Reading mutations in a minibinder against transcription-repair coupling factor

The target is bacterial transcription-repair coupling factor.

Target sequence: MLVHSVLFWLRPDLSPADRNAFRAGLESLRAAKTVESLYIGCPAPTPDRPVIDRSYAFALTIVFKDVAAHDAYQVDPLHLAFVENHKAKWTRVQIYDAA

Starting binder: GKNEVTLKVTVLNKKTGKSETRTVTIKNGQAIEIDAKGKTVVVYVMQVGDRVIIVVFEETDDGEWYSRRFTYKRKEKVPKTLKLPEAEVEIENQ

Predicted structure:
């Protein structure tokens, strides 16, 4: 099992429509062949603590069966289309892969 | 066109029983909002090869997001009803 966690920081000048398109684009990744499960969230309203980073806009969590499934996802046409259509919307991406 | 999709979209607001129908053209990777008399639904399209992926979502009054997804081949005529907690969304490709 591989847990692929991606944090997105978005341009501050995005319109509501562009932000909605980004959110829906993340949802569309559920259709990629090797995705076992997928979760999307924003910074949660938990009590503040110094170790909590709430500066990101969206958190994407994907579970893959293994590294091979992750690698197949990276070249899946659906994932490539997501990146092509939305890459101009983010200013920073941070990835954590855990197995 | 290849870079856009035209849809007839009907949104039923489940709380009021009222609906809104629009014919909309949405560019690949973009979304629009449809307000059905107090309920806003987002409709998004993405084309990958000969397939069209449609995502609809709402944010409910308690701030939770719900979505439904539908995929069809371009040129296929496909009416589809998608059920969300506070809305029903009927989509027909044009």
């Amino acid at each position: 099992m591989l847990v692929h966690s991606v944090l997105f920081w978005l341009r501050p000048d995005l319109s509501p429509a562009d932000r909605n398109a980004f959110r829906a684009g993340l949802e569309s990744l559920r259709a990629a062949k090797t995705v076992e499960s997928l979760y999307i969230g924003c910074p949660a309203p938990t009590p503040d603590r110094p170790v909590i980073d709430r500066s990101y806009a969206f958190a994407l969590t994907i579970v893959f069966k293994d590294v091979a499934a992750h690698d197949a996802y990276q070249v899946d046409p659906l994932h490539l289309a997501f990146v092509e259509n939305h890459k101009a919307k983010w200013t920073r991406v941070q990835i954590y892969d855990a197995a | 066109g290849k870079n856009e999709v035209t849809l007839k979209v009907t949104v039923l607001n489940k709380k009021t029983g009222k609906s809104e129908t629009r014919t909309v053209t949405i560019k690949n990777g973009q979304a629009i909002e449809i307000d059905a008399k107090g309920k806003t639904v987002v409709v998004y399209v993405m084309q990958v090869g000969d397939r069209v992926i449609i995502v609809v979502f709402e944010e409910t009054d308690d701030g939770e997001w719900y979505s439904r997804r539908f995929t069809y081949k371009r040129k296929e005529k496909v009416p589809k009803t998608l059920k969300l907690p506070e809305a029903e969304v009927e989509i027909e490709n044009q």

All structures and binding effects here are predicted by computation, not measured at the bench.

Does N28P+V55S improve the starting binder's predicted binding?

Result: No, predicted binding is far worse, with no reliable pose, so the start remains the current lead. Binder Val55 sits against target Ala24, Glu27 and Ser28, while binder Asn28, in a loop, only grazes target Asn85. Serine probably gives up useful nonpolar packing, though proline could also disturb the loop.

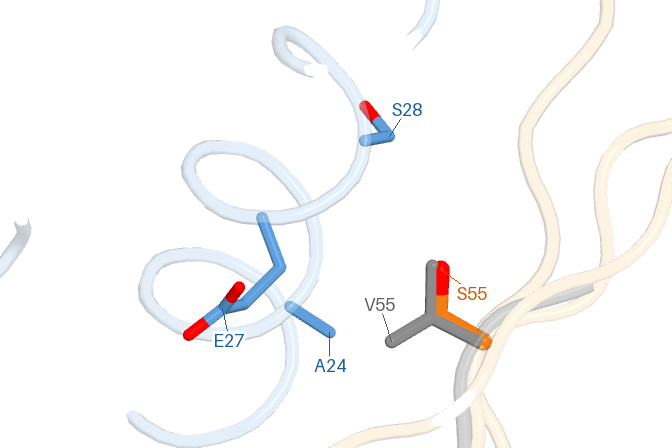
V55S on the earlier pose, with the old side chain gray, the new one orange, and target Ala24, Glu27 and Ser28 blue. These views use one predicted model apiece and draw its polar contacts as dashes; the description keeps to bonds found in a majority of the models.

Is E33D+F57M predicted to bind more tightly or more loosely than the current lead?

Result: Much more tightly in the model, and both mutations carry forward. Binder Met57 meets target Asn20, Arg23 and Ala24, as phenylalanine did, while binder Asp33 only brushes target Asn20, where glutamate made a hydrogen bond. Flexible methionine may fit this helix better than a rigid ring, but neither mutation is tested alone.

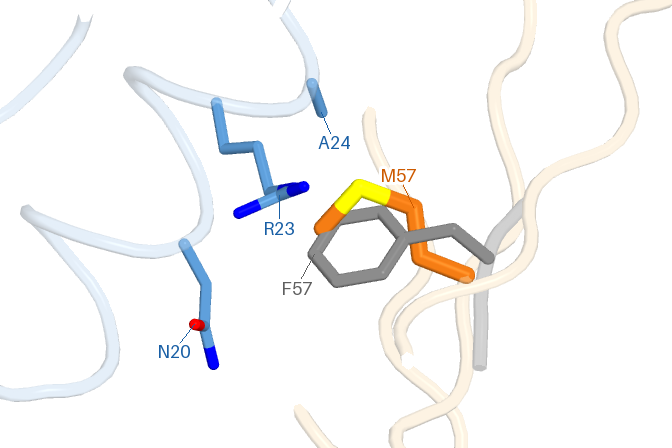
F57M beside target Asn20, Arg23 and Ala24.

Would S67Y+R69L likely compromise the binder's hold?

Result: Yes, a large loss is predicted. In the lead, binder Ser67 hydrogen-bonds to target Glu27, and binder Arg69 lies against target Arg30. The variant docks differently, with its Tyr67 near target Tyr39, Gly41 and Thr61 and its Leu69 on target Leu7. Tyrosine may be too bulky for serine's original spot.

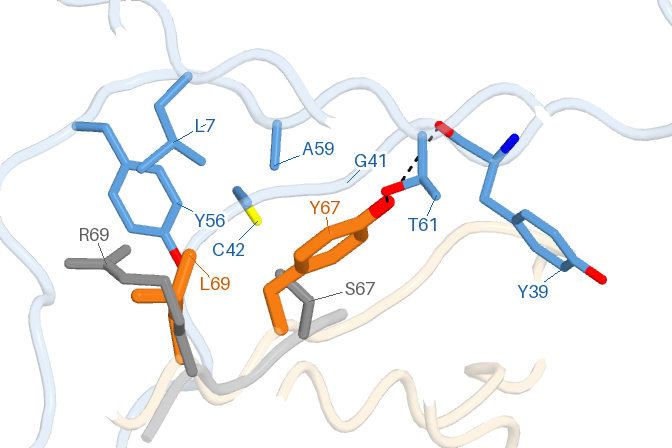
S67Y+R69L with the earlier binder laid onto the variant's pose, near target Leu7, Tyr39, Gly41 and Thr61.

Does Q30G+Y44T improve predicted binding?

Result: No, it is computed to be far worse, and its placement is uncertain. Binder Tyr44, on strand 4, covers target Ala21, Ala24, Gly25 and His86 and hydrogen-bonds to that histidine. Threonine probably cannot span this patch. Binder Gln30 only skims target Ala21, although glycine could loosen its strand.

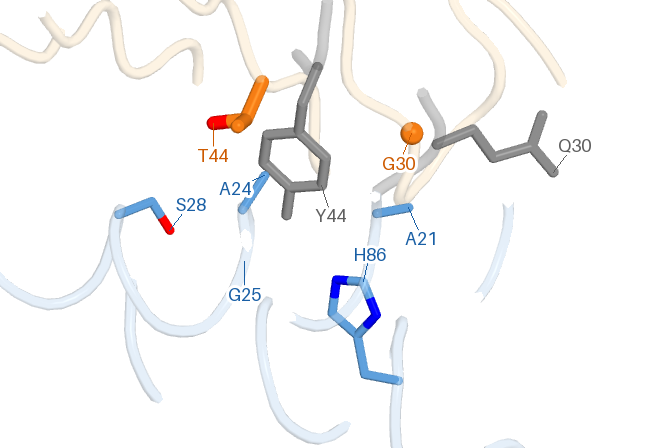
Q30G+Y44T with target Ala21, Ala24, Gly25 and His86.

Should we expect tighter or looser binding from D35E+R69Y?

Result: Much tighter binding is predicted, and this becomes the current lead. Binder Tyr69 rests on target Arg30 and Ala31, whereas arginine reached only the former. The ring plausibly adds packing while removing repulsion between positive charges. Binder position 35 makes no lasting contact either way, though its contribution is not separated. Binder Met57 also loses touch with target Asn20.

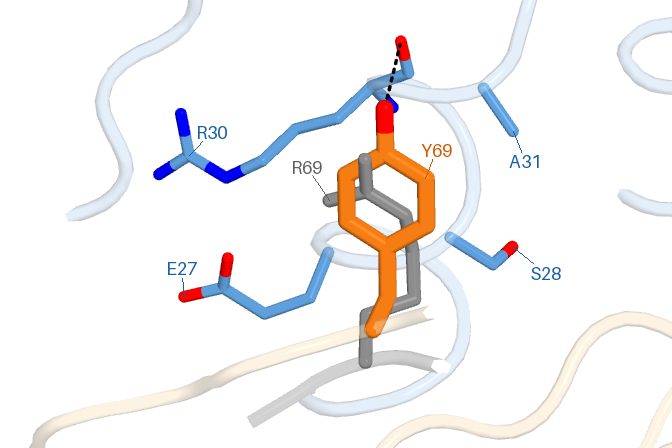
R69Y with target Glu27, Ser28, Arg30 and Ala31.

Would V55K+Y69Q be likely to weaken the hold?

Result: Yes, the modelled hold is much weaker, with no dependable pose. Lysine puts a long, charged chain where binder Val55 fits against the target helix, and burying a charge is usually costly. Glutamine also removes the ring that covered target Arg30 and Ala31.

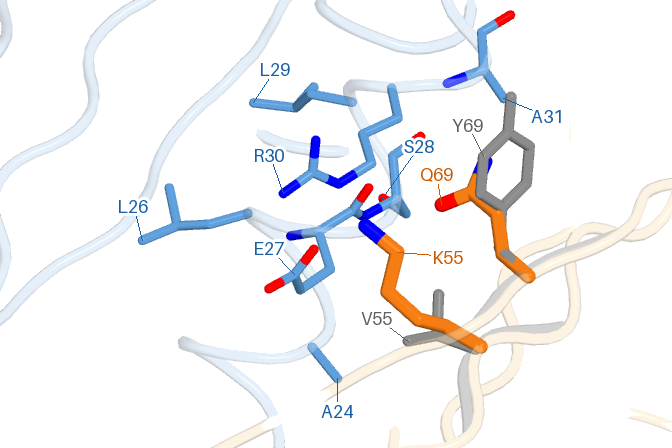
V55K+Y69Q on the earlier pose, with target Ala24, Glu27, Ser28, Arg30 and Ala31.

Does I53R+M57A strengthen binding in the model?

Result: No, predicted binding falls steeply and the docking is unresolved. Binder Ile53 touches target Ser28 and Leu78, and binder Met57 touches target Arg23 and Ala24. Arginine would bring charge beside a leucine, while alanine would likely leave a gap. Either could explain the loss.

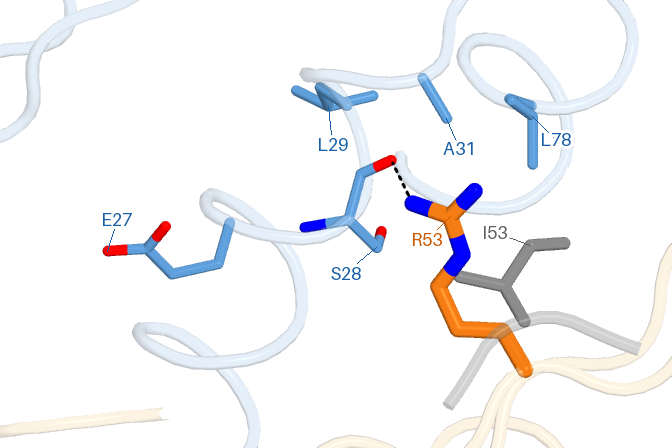
I53R near target Ser28, Ala31 and Leu78.

Would D33Y+Y44I be expected to bind more tightly or more loosely than the lead?

Result: Far more loosely, by prediction, and without a trustworthy pose. In this lead, binder Asp33 hydrogen-bonds to target Asn20, as binder Tyr44 does to target His86. The pair puts both bonds at risk, and branched isoleucine is probably a poor substitute for a flat ring.

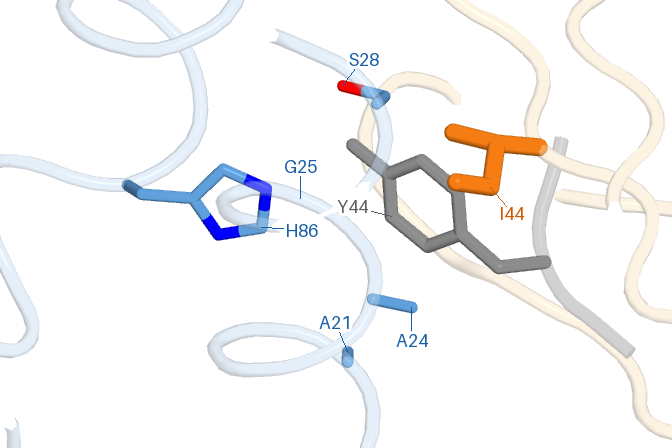
Y44I with target Ala21, Ala24, Gly25 and His86.

Is Y44I+T71I likely to compromise the hold?

Result: Yes, the expected loss is large, and no clear placement emerges. Binder Thr71 hardly reaches target Ala31, so there is little contact to lose there. Isoleucine at binder position 44 has now fared badly with two different partners, suggesting that hydrophobicity alone cannot replace tyrosine.

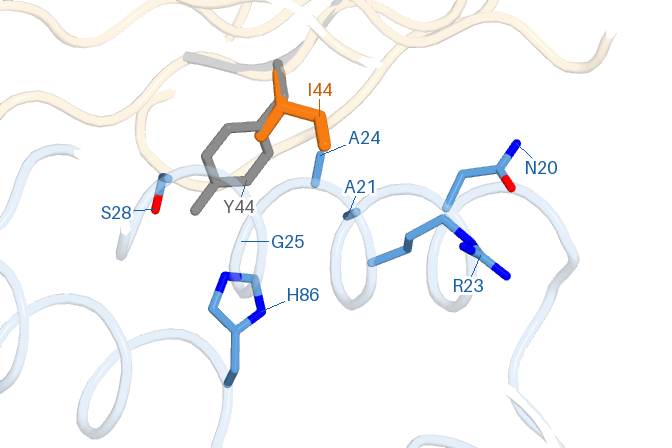
Y44I on the earlier pose, near target Ala21, Ala24, Gly25 and His86.

Does Y44T+Y69Q improve computed binding?

Result: No, computed binding is far poorer, leaving the pose in doubt. The binder gives up two rings, one reaching target His86 and the other lying on target Arg30 and Ala31. Smaller polar side chains can still make hydrogen bonds, but presumably cannot cover the same surface.

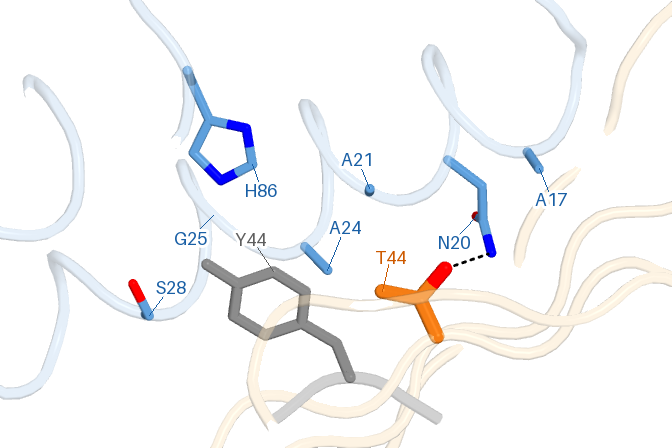
Y44T facing target Ala21, Ala24, Gly25 and His86.

Is the prediction for V42K+I53K tighter or looser binding?

Result: Much looser binding is predicted, with no settled pose. Binder Val42 leans on target Asn20, and binder Ile53 on target Ser28 and Leu78. None of these partners offers lysine an opposite charge, so compact nonpolar residues seem better suited.

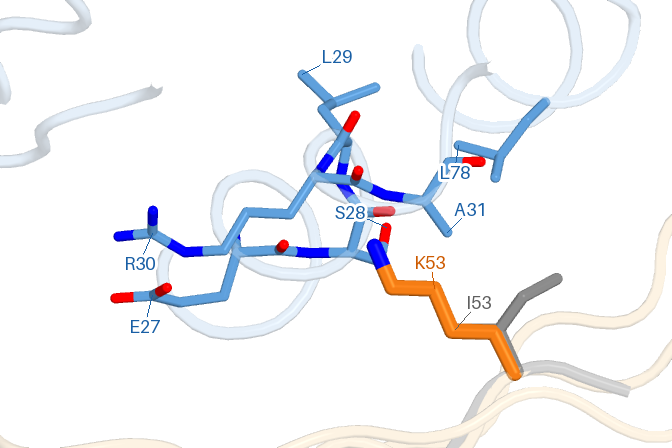
I53K on the earlier pose, near target Ser28, Ala31 and Leu78.

Would V48A+V55K likely loosen the binder's grip?

Result: Yes, the predicted grip weakens greatly, and the binder cannot be placed with confidence. Alanine shortens binder Val48, which contacts target Pro77 and Leu78. Lysine at binder position 55 might look like a partner for target Glu27, but both variants carrying it do badly, perhaps for lack of room.

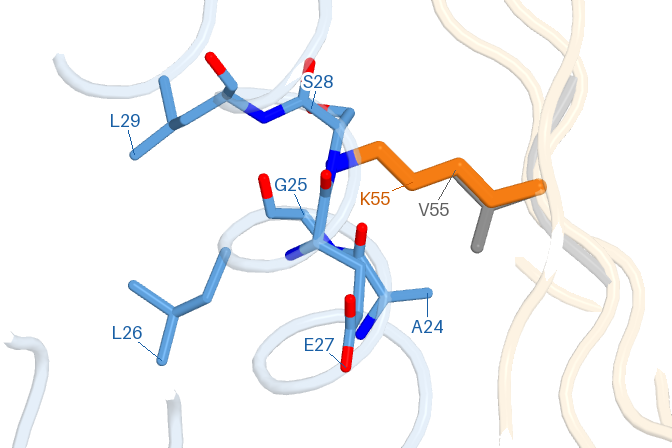
V55K on the earlier pose, with target Ala24, Glu27 and Ser28.

Does V55N+W65Q improve predicted binding?

Result: No, predicted binding is much worse. Binder Asn55 only grazes the three target residues that valine pressed against. Binder Gln65 hydrogen-bonds to target Arg23 in place of tryptophan's packing, and binder Ile53 loses target Ser28. The new bond apparently does not repay the lost packing.

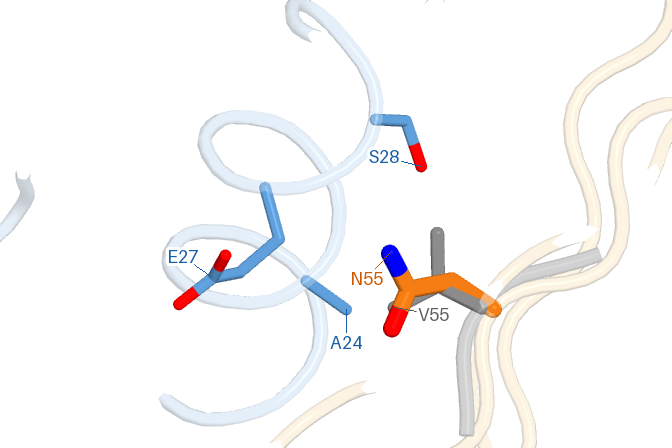
V55N with target Ala24, Glu27 and Ser28.

Does the model have Y44V+W65A binding more tightly or more loosely?

Result: Far more loosely in the model, with no convincing pose. Valine lacks the reach and hydroxyl of binder Tyr44, and alanine removes the broad face that binder Trp65 lays on target Arg23. Shrinking both probably leaves too little contact.

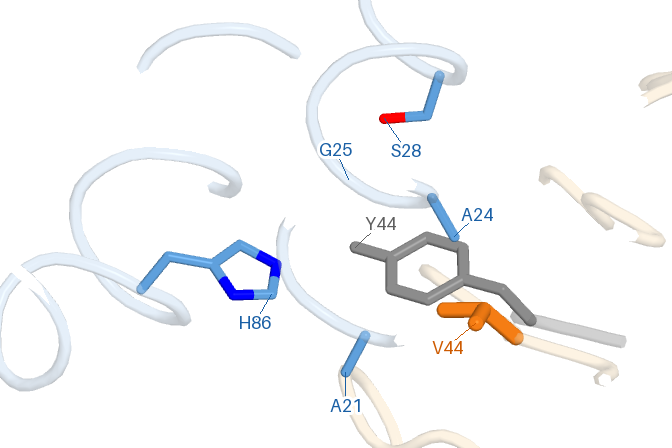
Y44V with target Ala21, Ala24, Gly25 and His86.

Would A31Y+M46Y likely compromise the hold?

Result: Yes, the predicted damage is large and the docking uncertain. Binder Ala31 meets target Ala21, and binder Met46 meets target Ala81 and Asn85. Both already reach the target, so adding rigid rings may crowd the two surfaces apart.

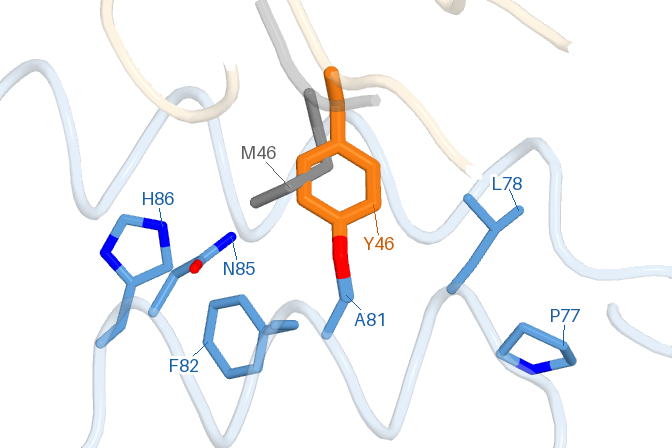
M46Y near target Leu78, Ala81, Phe82 and Asn85.

Does D33E+W65L improve modelled binding?

Result: No, the prediction is roughly neutral, and the lead stays. Binder Leu65 keeps tryptophan's contact with target Arg23, so a ring seems unnecessary here. Binder Glu33 only brushes target Asn20, suggesting that aspartate's hydrogen bond is dispensable.

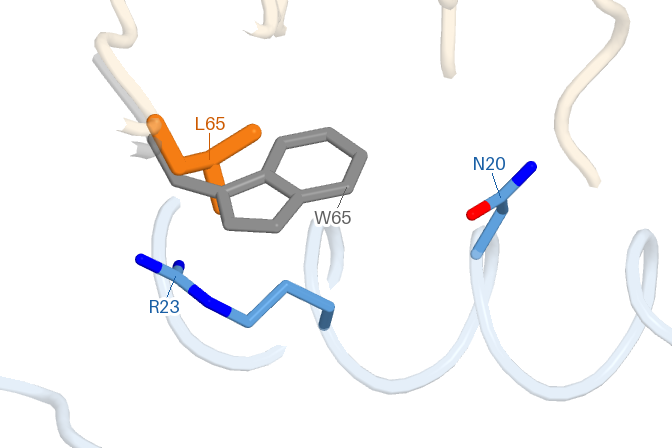
W65L with target Asn20 and Arg23.

Should I53T+Y69R be expected to bind more tightly or more loosely?

Result: Much more loosely, as computed, and no pose is well supported. Threonine offers target Leu78 less nonpolar surface than binder Ile53 does. Arginine at binder position 69 returns a positive charge beside target Arg30. Both may contribute.

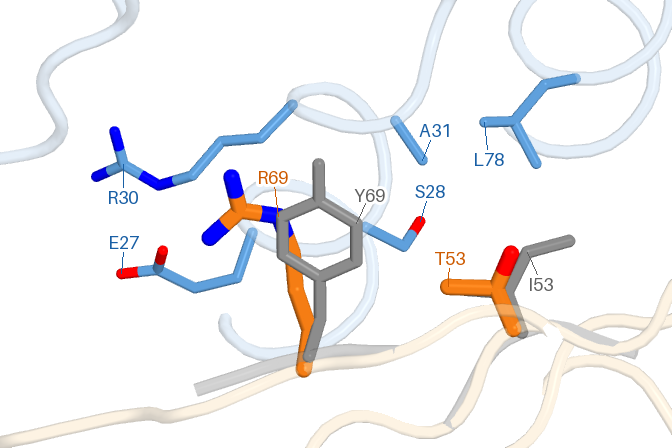
I53T+Y69R with target Ser28, Arg30, Ala31 and Leu78.

Would D33E+M57L likely weaken the hold?

Result: Unlikely; the predicted hold is about the same, and the lead is kept. Binder Leu57 covers target Arg23 and Ala24 as methionine does, so either nonaromatic chain seems adequate. Binder position 33 again loses its hydrogen bond, and binder Val55 slips off target Glu27, at no evident net cost.

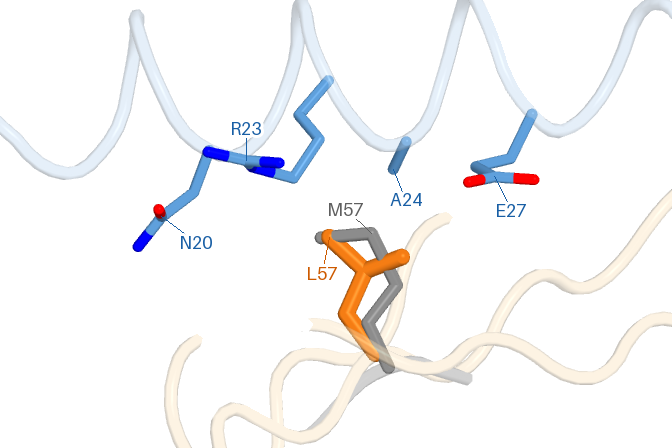
M57L with target Asn20, Arg23, Ala24 and Glu27.

Does V45Y+P79K improve predicted binding?

Result: Yes, predicted binding improves, and this variant takes the lead. Neither binder position, on strands 4 and 7, makes sustained target contact before or after. Elsewhere, binder Met46 trades target Asn85 for Leu78, and binder Ile53 loses target Ser28. These contacts do not explain the gain.

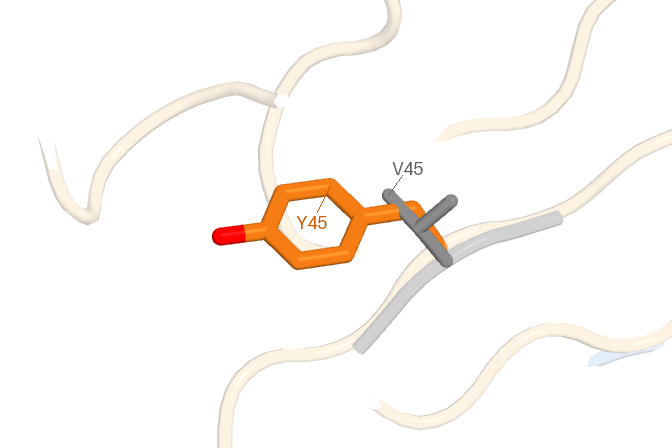
V45Y, with no target residue near enough to draw.

The best design overall carries E33D+D35E+V45Y+F57M+R69Y+P79K. It is predicted to bind far better than the start, with a confidently modelled interface.

Final sequence: GKNEVTLKVTVLNKKTGKSETRTVTIKNGQAIDIEAKGKTVVVYYMQVGDRVIIVVMEETDDGEWYSRYFTYKRKEKVKKTLKLPEAEVEIENQ

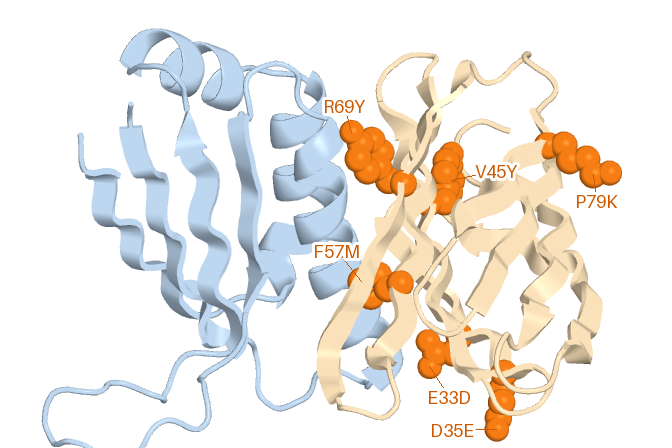
The whole final complex, with the target pale blue, the binder pale orange, and side chains that differ from the start as orange spheres.

What, then, does this target want? The predictions favor a largely nonpolar sheet laid across its helices, though paired mutations make each position's role an inference. At the center, they favor binder Tyr44, spanning target Ala21, Ala24 and Gly25 and bonding to His86, and compact binder Val55 against target Ala24 and Ser28. Binder Met46, Val48 and Ile53 supply nonpolar cover around target Leu78.

Around that center, the predictions favor tyrosine at binder position 69 for target Arg30 and Ala31. Near target Arg23, methionine or leucine suits binder position 57, and tryptophan or leucine suits position 65. Binder Ala31, Val42 and Ser67 seem best kept small, the serine bonding to target Glu27, while binder position 33 accepts either acidic residue. The predictions argue against losing either interface tyrosine, putting charged or polar side chains at binder positions 42, 53 and 55, or adding bulky rings at 31, 46 and 67.